The target is a short-chain dehydrogenase from Mesangiospermae, possibly a single domain of it.

Target sequence: MRGHNSMENQGKKVLLTSNGDEISINIAYHLAQRGCRLVLMGNEGQLRSAADKIKGSLSGVVSVEVVGLDMEEESEAVFDDAVEKARRVLGNLDAFVNCYSYEGELTD

Starting nanobody, numbered sequentially along the chain: EVQLVESGGGLVQAGGSLRLSCAASGSITLISINRWYRQAPGKQRELVASIRFGDIRYYVDSVKGRFTISRDNAENTLYLQMNSLKPEDTAVYYCWDRQLVLSRDDYWGQGTQVTVSS

Modelled complex:
Amino acid sequence: MRGHNSMENQGKKVLLTSNGDEISINIAYHLAQRGCRLVLMGNEGQLRSAADKIKGSLSGVVSVEVVGLDMEEESEAVFDDAVEKARRVLGNLDAFVNCYSYEGELTD
Amino acid sequence: EVQLVESGGGLVQAGGSLRLSCAASGSITLISINRWYRQAPGKQRELVASIRFGDIRYYVDSVKGRFTISRDNAENTLYLQMNSLKPEDTAVYYCWDRQLVLSRDDYWGQGTQVTVSS
């Protein structure tokens, strides 16, 4: 009678921005493992590959979706559409995790 | 009540400079997506500058190289440094904030007038 189903962070909806780097993907993996519903935002090809690996590595049903966005996109309309697409996929956001780092932020 | 408050507007000669500030109060934290918009008389409100995740900054073409958007997390304040001002920059300037988690609302300041005389 003491089941584990649906008693953790299941259904917590998380938007995570990522460069596709190992650290951010490990964070996404652990969030998915805890039952979070994820949208990964960033380079679609890299993040699609990462999402597939996460889903393949975890048993059970995991929700890891990808919304492509070049973080250096010059069009605010394109940027806004991607943010809204992530919100529509998740319905609402419980957390935002910014794992994207522009190359200048990590030096000094 | 009012959660974003702009200041620093005024009358300035062409070629001059102004620094606009937008102070957030209450539970608003300026950390996700922040922008400056402006509205000239008889025109629609238009984007001027945006600062996004990772402090990536974008500007409309007409202000590139002259305006700089920035924010200070410690002071919870958004800035617009405006250099080489032109009469066509005359407008009411508005601060804007999008909350991603705590609220679904976009927040607007009340606006500050910038008037550039020739």

Nothing here is measured: all structures and binding outcomes are computed predictions.

Trial 1. True or false: with I56->F and R104->W, the binder no longer binds as well as the template (the best design so far, here the starting nanobody).

Prediction: False; it binds better, and this variant becomes the template. In CDR3, R104 lies against the target's R87, two positive charges close together. W104 removes that likely repulsion and packs against target V83, R87 and L93. In CDR2, F56 keeps isoleucine's contacts with target M71, Y100 and Y102 and adds E72. Either mutation could contribute.

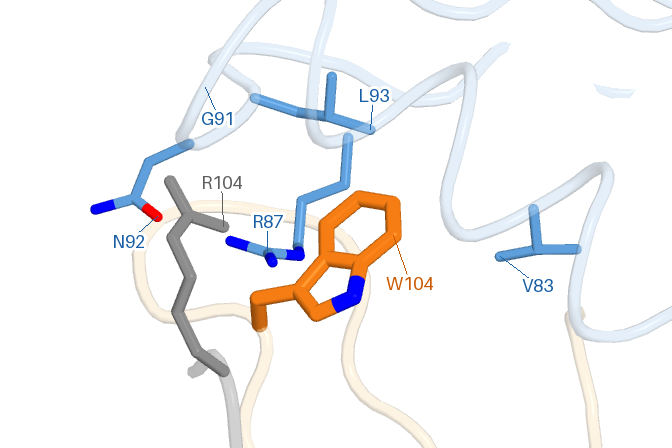
R104->W near target V83, R87 and L93, with the old side chain gray, the new one orange and target residues blue. These views use one predicted model apiece and draw its polar contacts as dashes; the text follows the consensus of the predictions, so the two can differ.

Trial 2. Do F56->V and L100->K make this a better binder?

Prediction: No, a worse one, so the template stays. The smaller V56 retains target E72 and Y100 but loses M71 and Y102. In CDR3, K100 still touches target F96, though a charged residue probably suits that aromatic neighbour less than leucine does. The backbone hydrogen bond between binder L102 and target L93 also disappears.

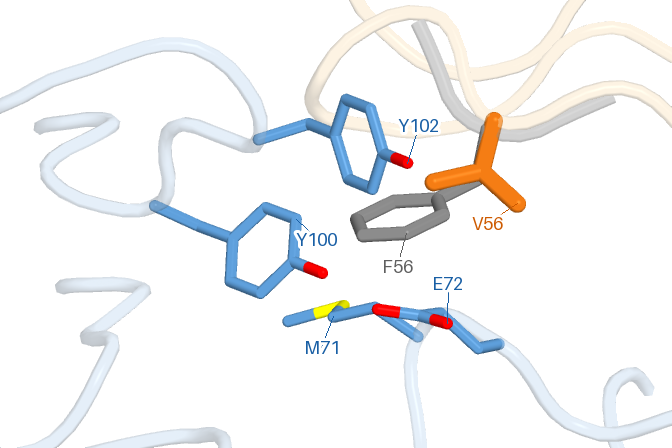
F56->V beside target M71, E72, Y100 and Y102.

Trial 3. Categorise the pair I31->N and Y58->L: affinity-enhancing, affinity-reducing or affinity-neutral.

Prediction: Affinity-enhancing, and both mutations carry forward. Position 31 in CDR1 has no stable contact before or after. In CDR2, Y58 rests against target E74 and E76, while L58 keeps only E74. The binder's I33 and F56 also lose some packing, so the contacts do not explain the gain.

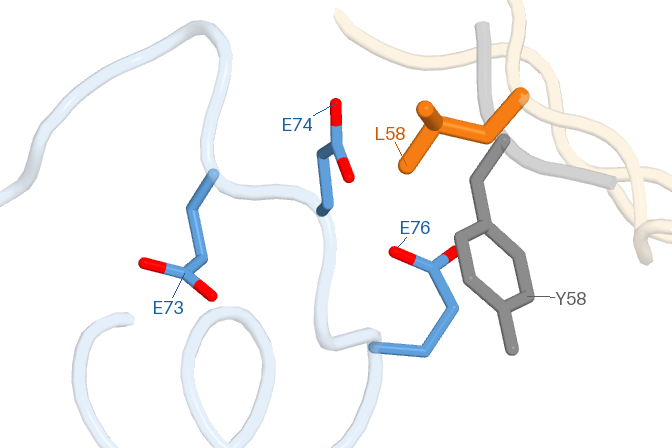
Y58->L with target E73, E74 and E76.

Trial 4. Would the variant with R35->A and V101->I bind better or worse than the template?

Prediction: Worse, and it is set aside. R35 in CDR1 forms salt bridges with E76 and D80 on a target helix, and alanine loses both. In CDR3, I101 keeps target A95 and trades D94 for F96, while binder L102 loses its backbone bond to target L93. The missing charge pairs are a plausible cause, though the CDR3 changes may share the cost.

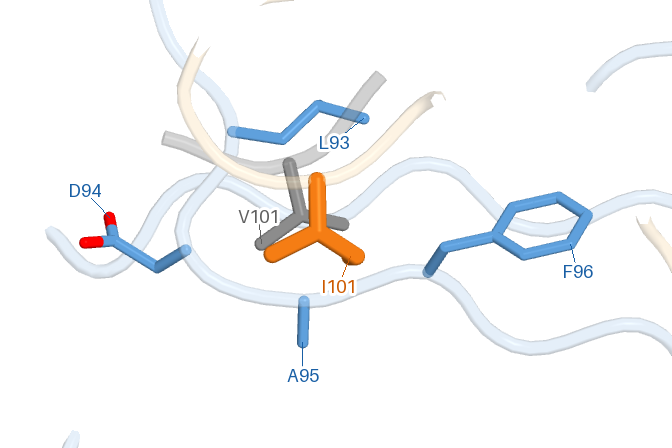
V101->I alongside target L93, D94, A95 and F96.

Trial 5. Do G54->D and L100->H bring about stronger binding than the template's?

Prediction: No, binding weakens sharply, with no reliable placement on the target. The template stays. G54 in CDR2 only grazes target N98, Y102 and E105, and binder L100 brushes target V83 and L93. Aspartate may be repelled by E105 or crowd the loop, and histidine may be too polar for its hydrophobic surroundings.

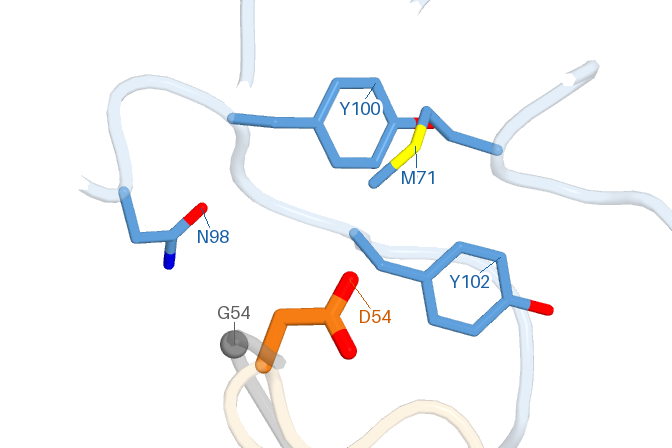
G54->D near target M71, N98, Y100 and Y102.

Trial 6. True or false: with L58->Y, L100->S and V101->I, the binder no longer binds as well as the template.

Prediction: True, it binds far less well, and the template is kept. The binder shifts on the target. Y58 meets target S75 and E76 in place of E74, and S100 makes no lasting contact. I101 leaves target D94 and A95 for L15, V83, L93 and F96. That new packing apparently cannot offset the rearrangement, in which binder L102 loses its backbone bond to target L93 and binder W104 leaves target V83.

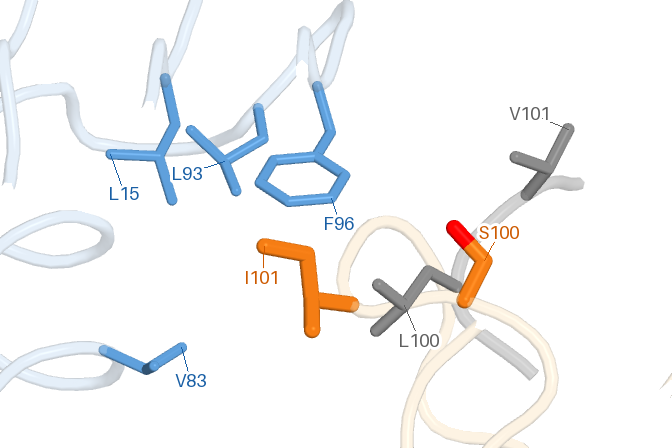
V101->I and L100->S near target L15, V83, L93 and F96, with the old binder laid onto the new pose.

Trial 7. Do L30->S, V101->L and L102->G make this a better binder?

Prediction: Yes, they do, and the variant becomes the template. L101 packs on target L93 and A95, where valine touches D94 and A95, plausibly a better hydrophobic match. G102 gives up a hydrogen bond to target N92 but keeps the one to L93, which needs no side chain. In CDR1, S30 grazes target N98 where leucine has no firm contact, and binder N31 now reaches target F96. No single mutation can be credited.

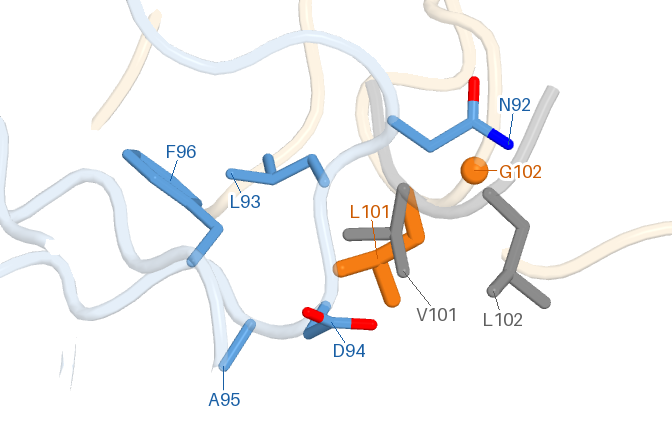
V101->L and L102->G along target N92, L93, D94, A95 and F96.

Trial 8. Categorise the set S50->Q, L58->V and W104->T: affinity-enhancing, affinity-reducing or affinity-neutral.

Prediction: Affinity-reducing, so none is kept. The template's W104 nestles among target L15, V83, A86, R87, L90 and L93 and hydrogen-bonds to the G91 backbone. Threonine, probably too small for this hydrophobic patch, keeps only R87. In CDR2, Q50 loses serine's hydrogen bond to target E76, and binder R52 loses its salt bridge there. V58 still touches target E74. New polar contacts from binder Y37 and K64 do not appear to compensate.

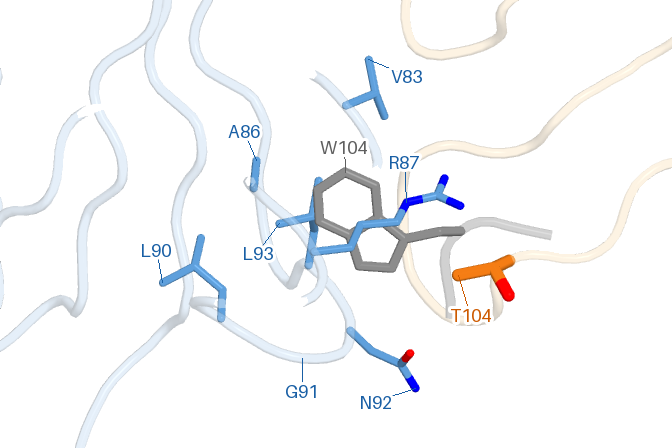
W104->T among target V83, A86, R87, L90 and L93.

Trial 9. Would the variant with R52->N, L100->R and G102->K bind better or worse than the template?

Prediction: Much worse, with no dependable pose, so the template stands. R52 in CDR2 forms a salt bridge with target E76, hydrogen-bonds to the backbone of M71 and E73, and packs on F79. Asparagine lacks the charge and reach to do all that. The other two mutations put positive charges near target F96 and L93, which may also hurt.

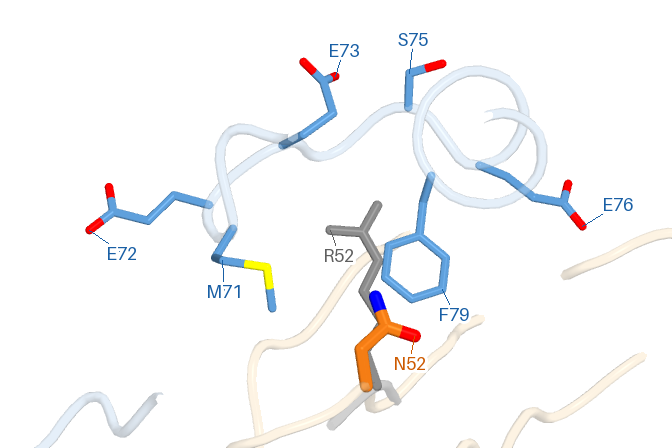
R52->N facing target M71, E73, E76 and F79.

Trial 10. Do F53->E, F56->Y and L101->N bring about stronger binding than the template's?

Prediction: No, binding weakens greatly and no convincing complex emerges. All three are dropped. F53 in CDR2 packs on target T17, F79 and F96, and L101 on target L93 and A95, so charged or polar replacements likely mismatch two largely nonpolar sites. The effect of tyrosine's added hydroxyl at 56, near target E72 and Y102, cannot be separated out.

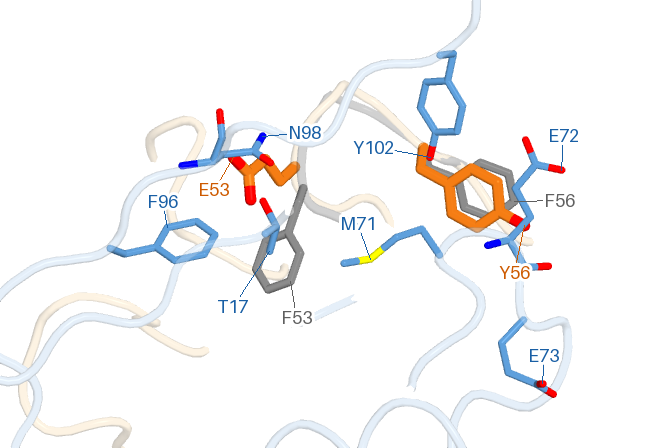
F53->E and F56->Y laid onto the template's pose, near target T17, E72, F96 and Y102.

Trial 11. True or false: with F56->R and W104->R, the binder no longer binds as well as the template.

Prediction: True, it binds less well, and the template remains. R56 keeps target Y102 but loses E72, despite their opposite charges. R104 gains a salt bridge to target E84 and retains V83 and R87, but gives up tryptophan's other contacts and restores the like-charge pairing with R87. Broad hydrophobic packing seems worth more here than an added salt bridge.

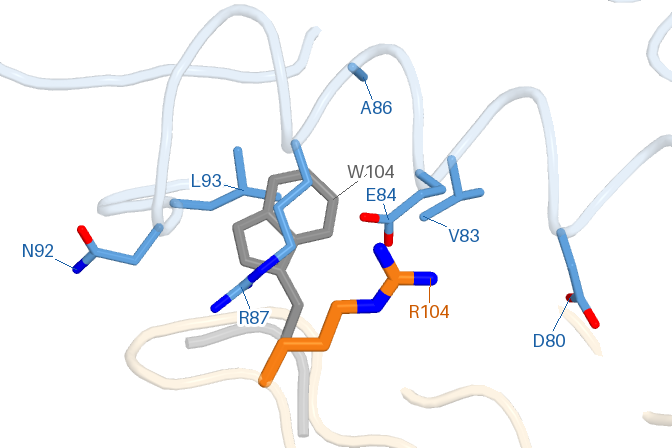
W104->R near target V83, E84, R87 and L93.

Trial 12. Do I33->L, G54->K and L100->M make this a better binder?

Prediction: No, it is about the same, and the template is unchanged. L33 in CDR1 packs on target F79 just as isoleucine does. K54 turns glycine's faint contacts with target N98 and Y102 into real packing and hydrogen-bonds to the target's Y100 backbone. M100 loses target F96 and only brushes L15 and L93. Gains and losses may cancel, but position 54 evidently has room for a side chain.

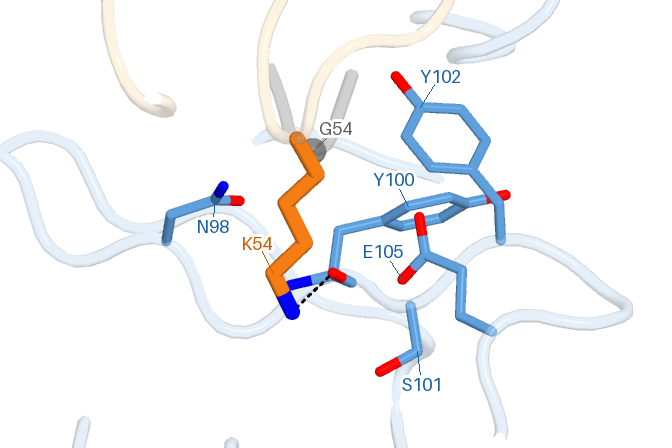
G54->K beside target N98, Y100, Y102 and E105.

Trial 13. Categorise the pair F56->N and R98->F: affinity-enhancing, affinity-reducing or affinity-neutral.

Prediction: Affinity-reducing, so neither carries forward. N56 holds target Y102 but loses E72. In CDR3, F98 packs on target V83, which arginine only skims, yet binder W104 loses target L90. The new ring may disturb the tryptophan, and asparagine probably covers the target's loops less well than phenylalanine.

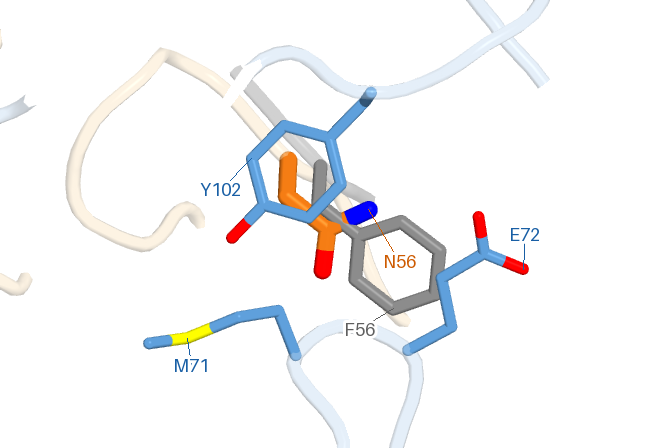
F56->N with target M71, E72 and Y102.

Trial 14. Would the variant with R52->F, L101->V and W104->R bind better or worse than the template?

Prediction: Far worse, with no trustworthy pose, and it is discarded. F52 can supply neither arginine's salt bridge to target E76 nor its hydrogen bonds to the M71 and E73 backbone. V101 and R104 offer less to the hydrophobic surface around target L93. Both occur in the starting nanobody, which does find a pose, so suspicion falls mainly on position 52.

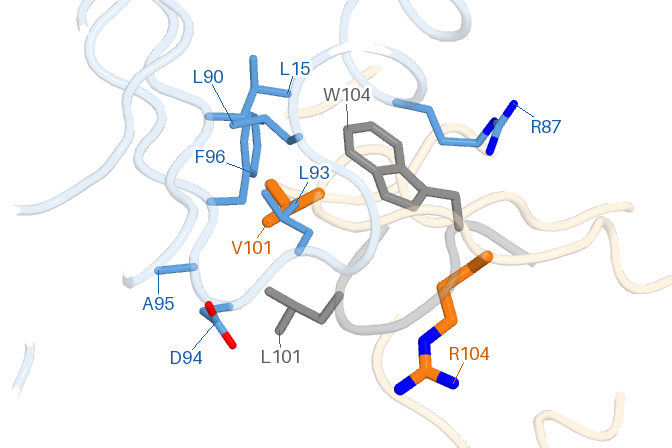
W104->R and L101->V laid onto the template's pose, near target L15, R87, L93 and A95.

Trial 15. Do R52->E and F53->N bring about stronger binding than the template's?

Prediction: No, binding weakens severely and the binder cannot be placed with confidence. The template stays. Glutamate puts a negative charge where arginine pairs with target E76, likely turning attraction into repulsion. Asparagine removes the ring that lies against target T17, F79 and F96.

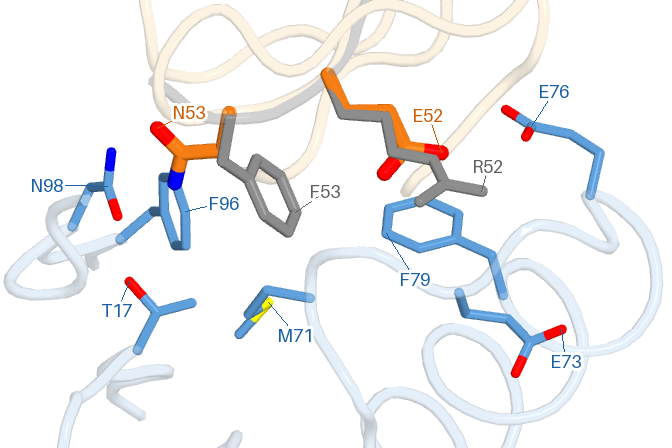
R52->E and F53->N laid onto the template's pose, near target T17, E76, F79 and F96.

Trial 16. True or false: with R52->Y and L100->D, the binder no longer binds as well as the template.

Prediction: True, it binds far less well, with no credible pose, and the template is retained. Tyrosine can donate a hydrogen bond but has no positive charge for target E76. Aspartate replaces leucine's packing on target F96 with a charge. Every replacement of R52 shares this outcome, though each comes with other mutations.

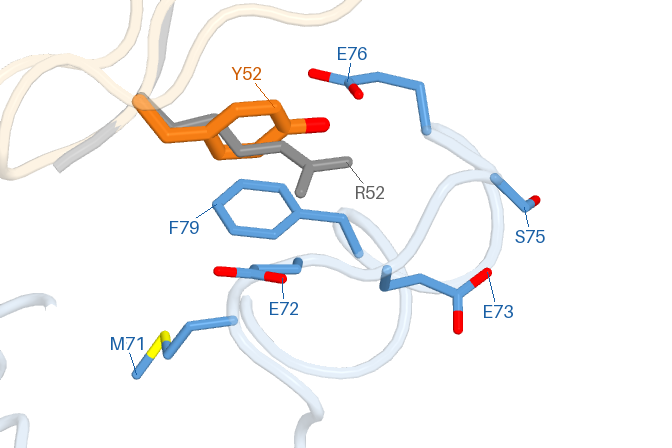
R52->Y laid onto the template's pose, near target M71, E73, E76 and F79.

Trial 17. Do S30->T and L58->M make this a better binder?

Prediction: No, it is much the same, and the template stays. T30 grazes target N98 as serine does, and M58 packs on target E76 in place of E74. Both positions seem to tolerate these conservative swaps.

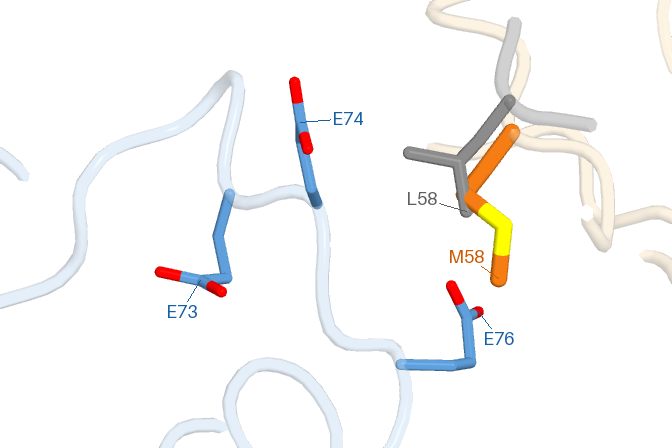
L58->M beside target E73, E74 and E76.

The best design is the trial 7 variant, predicted to bind far better than the starting nanobody, with a confidently modelled interface. It carries L30->S, I31->N, I56->F, Y58->L, V101->L, L102->G and R104->W.

Final sequence: EVQLVESGGGLVQAGGSLRLSCAASGSITSNSINRWYRQAPGKQRELVASIRFGDFRLYVDSVKGRFTISRDNAENTLYLQMNSLKPEDTAVYYCWDRQLLGSWDDYWGQGTQVTVSS

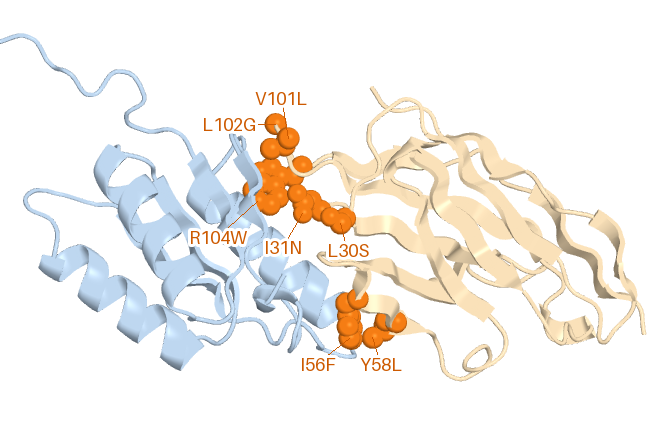
The final complex, with the target pale blue, the binder pale orange and side chains that differ from the start as orange spheres.

What does this target want from a binder?

The predictions favor positive charge facing the target's E76 and D80, supplied by binder R35 and especially R52, with S50 adding a hydrogen bond. They favor phenylalanine at binder 53, against target F79 and F96, and at 56, against target E72 and Y102. In CDR3 they favor leucines at 100 and 101, a backbone hydrogen bond from 102 to target L93, and tryptophan at 104 to cover the patch around target V83, L90 and L93. Binder positions 30, 33 and 58 accept some similar residues.

They disfavor replacing either arginine, putting polar or charged residues at binder 53, 100 or 101, shrinking 56 or 104, and placing arginine at 104 beside target R87. Because every trial combines mutations, these preferences for individual positions remain inferences.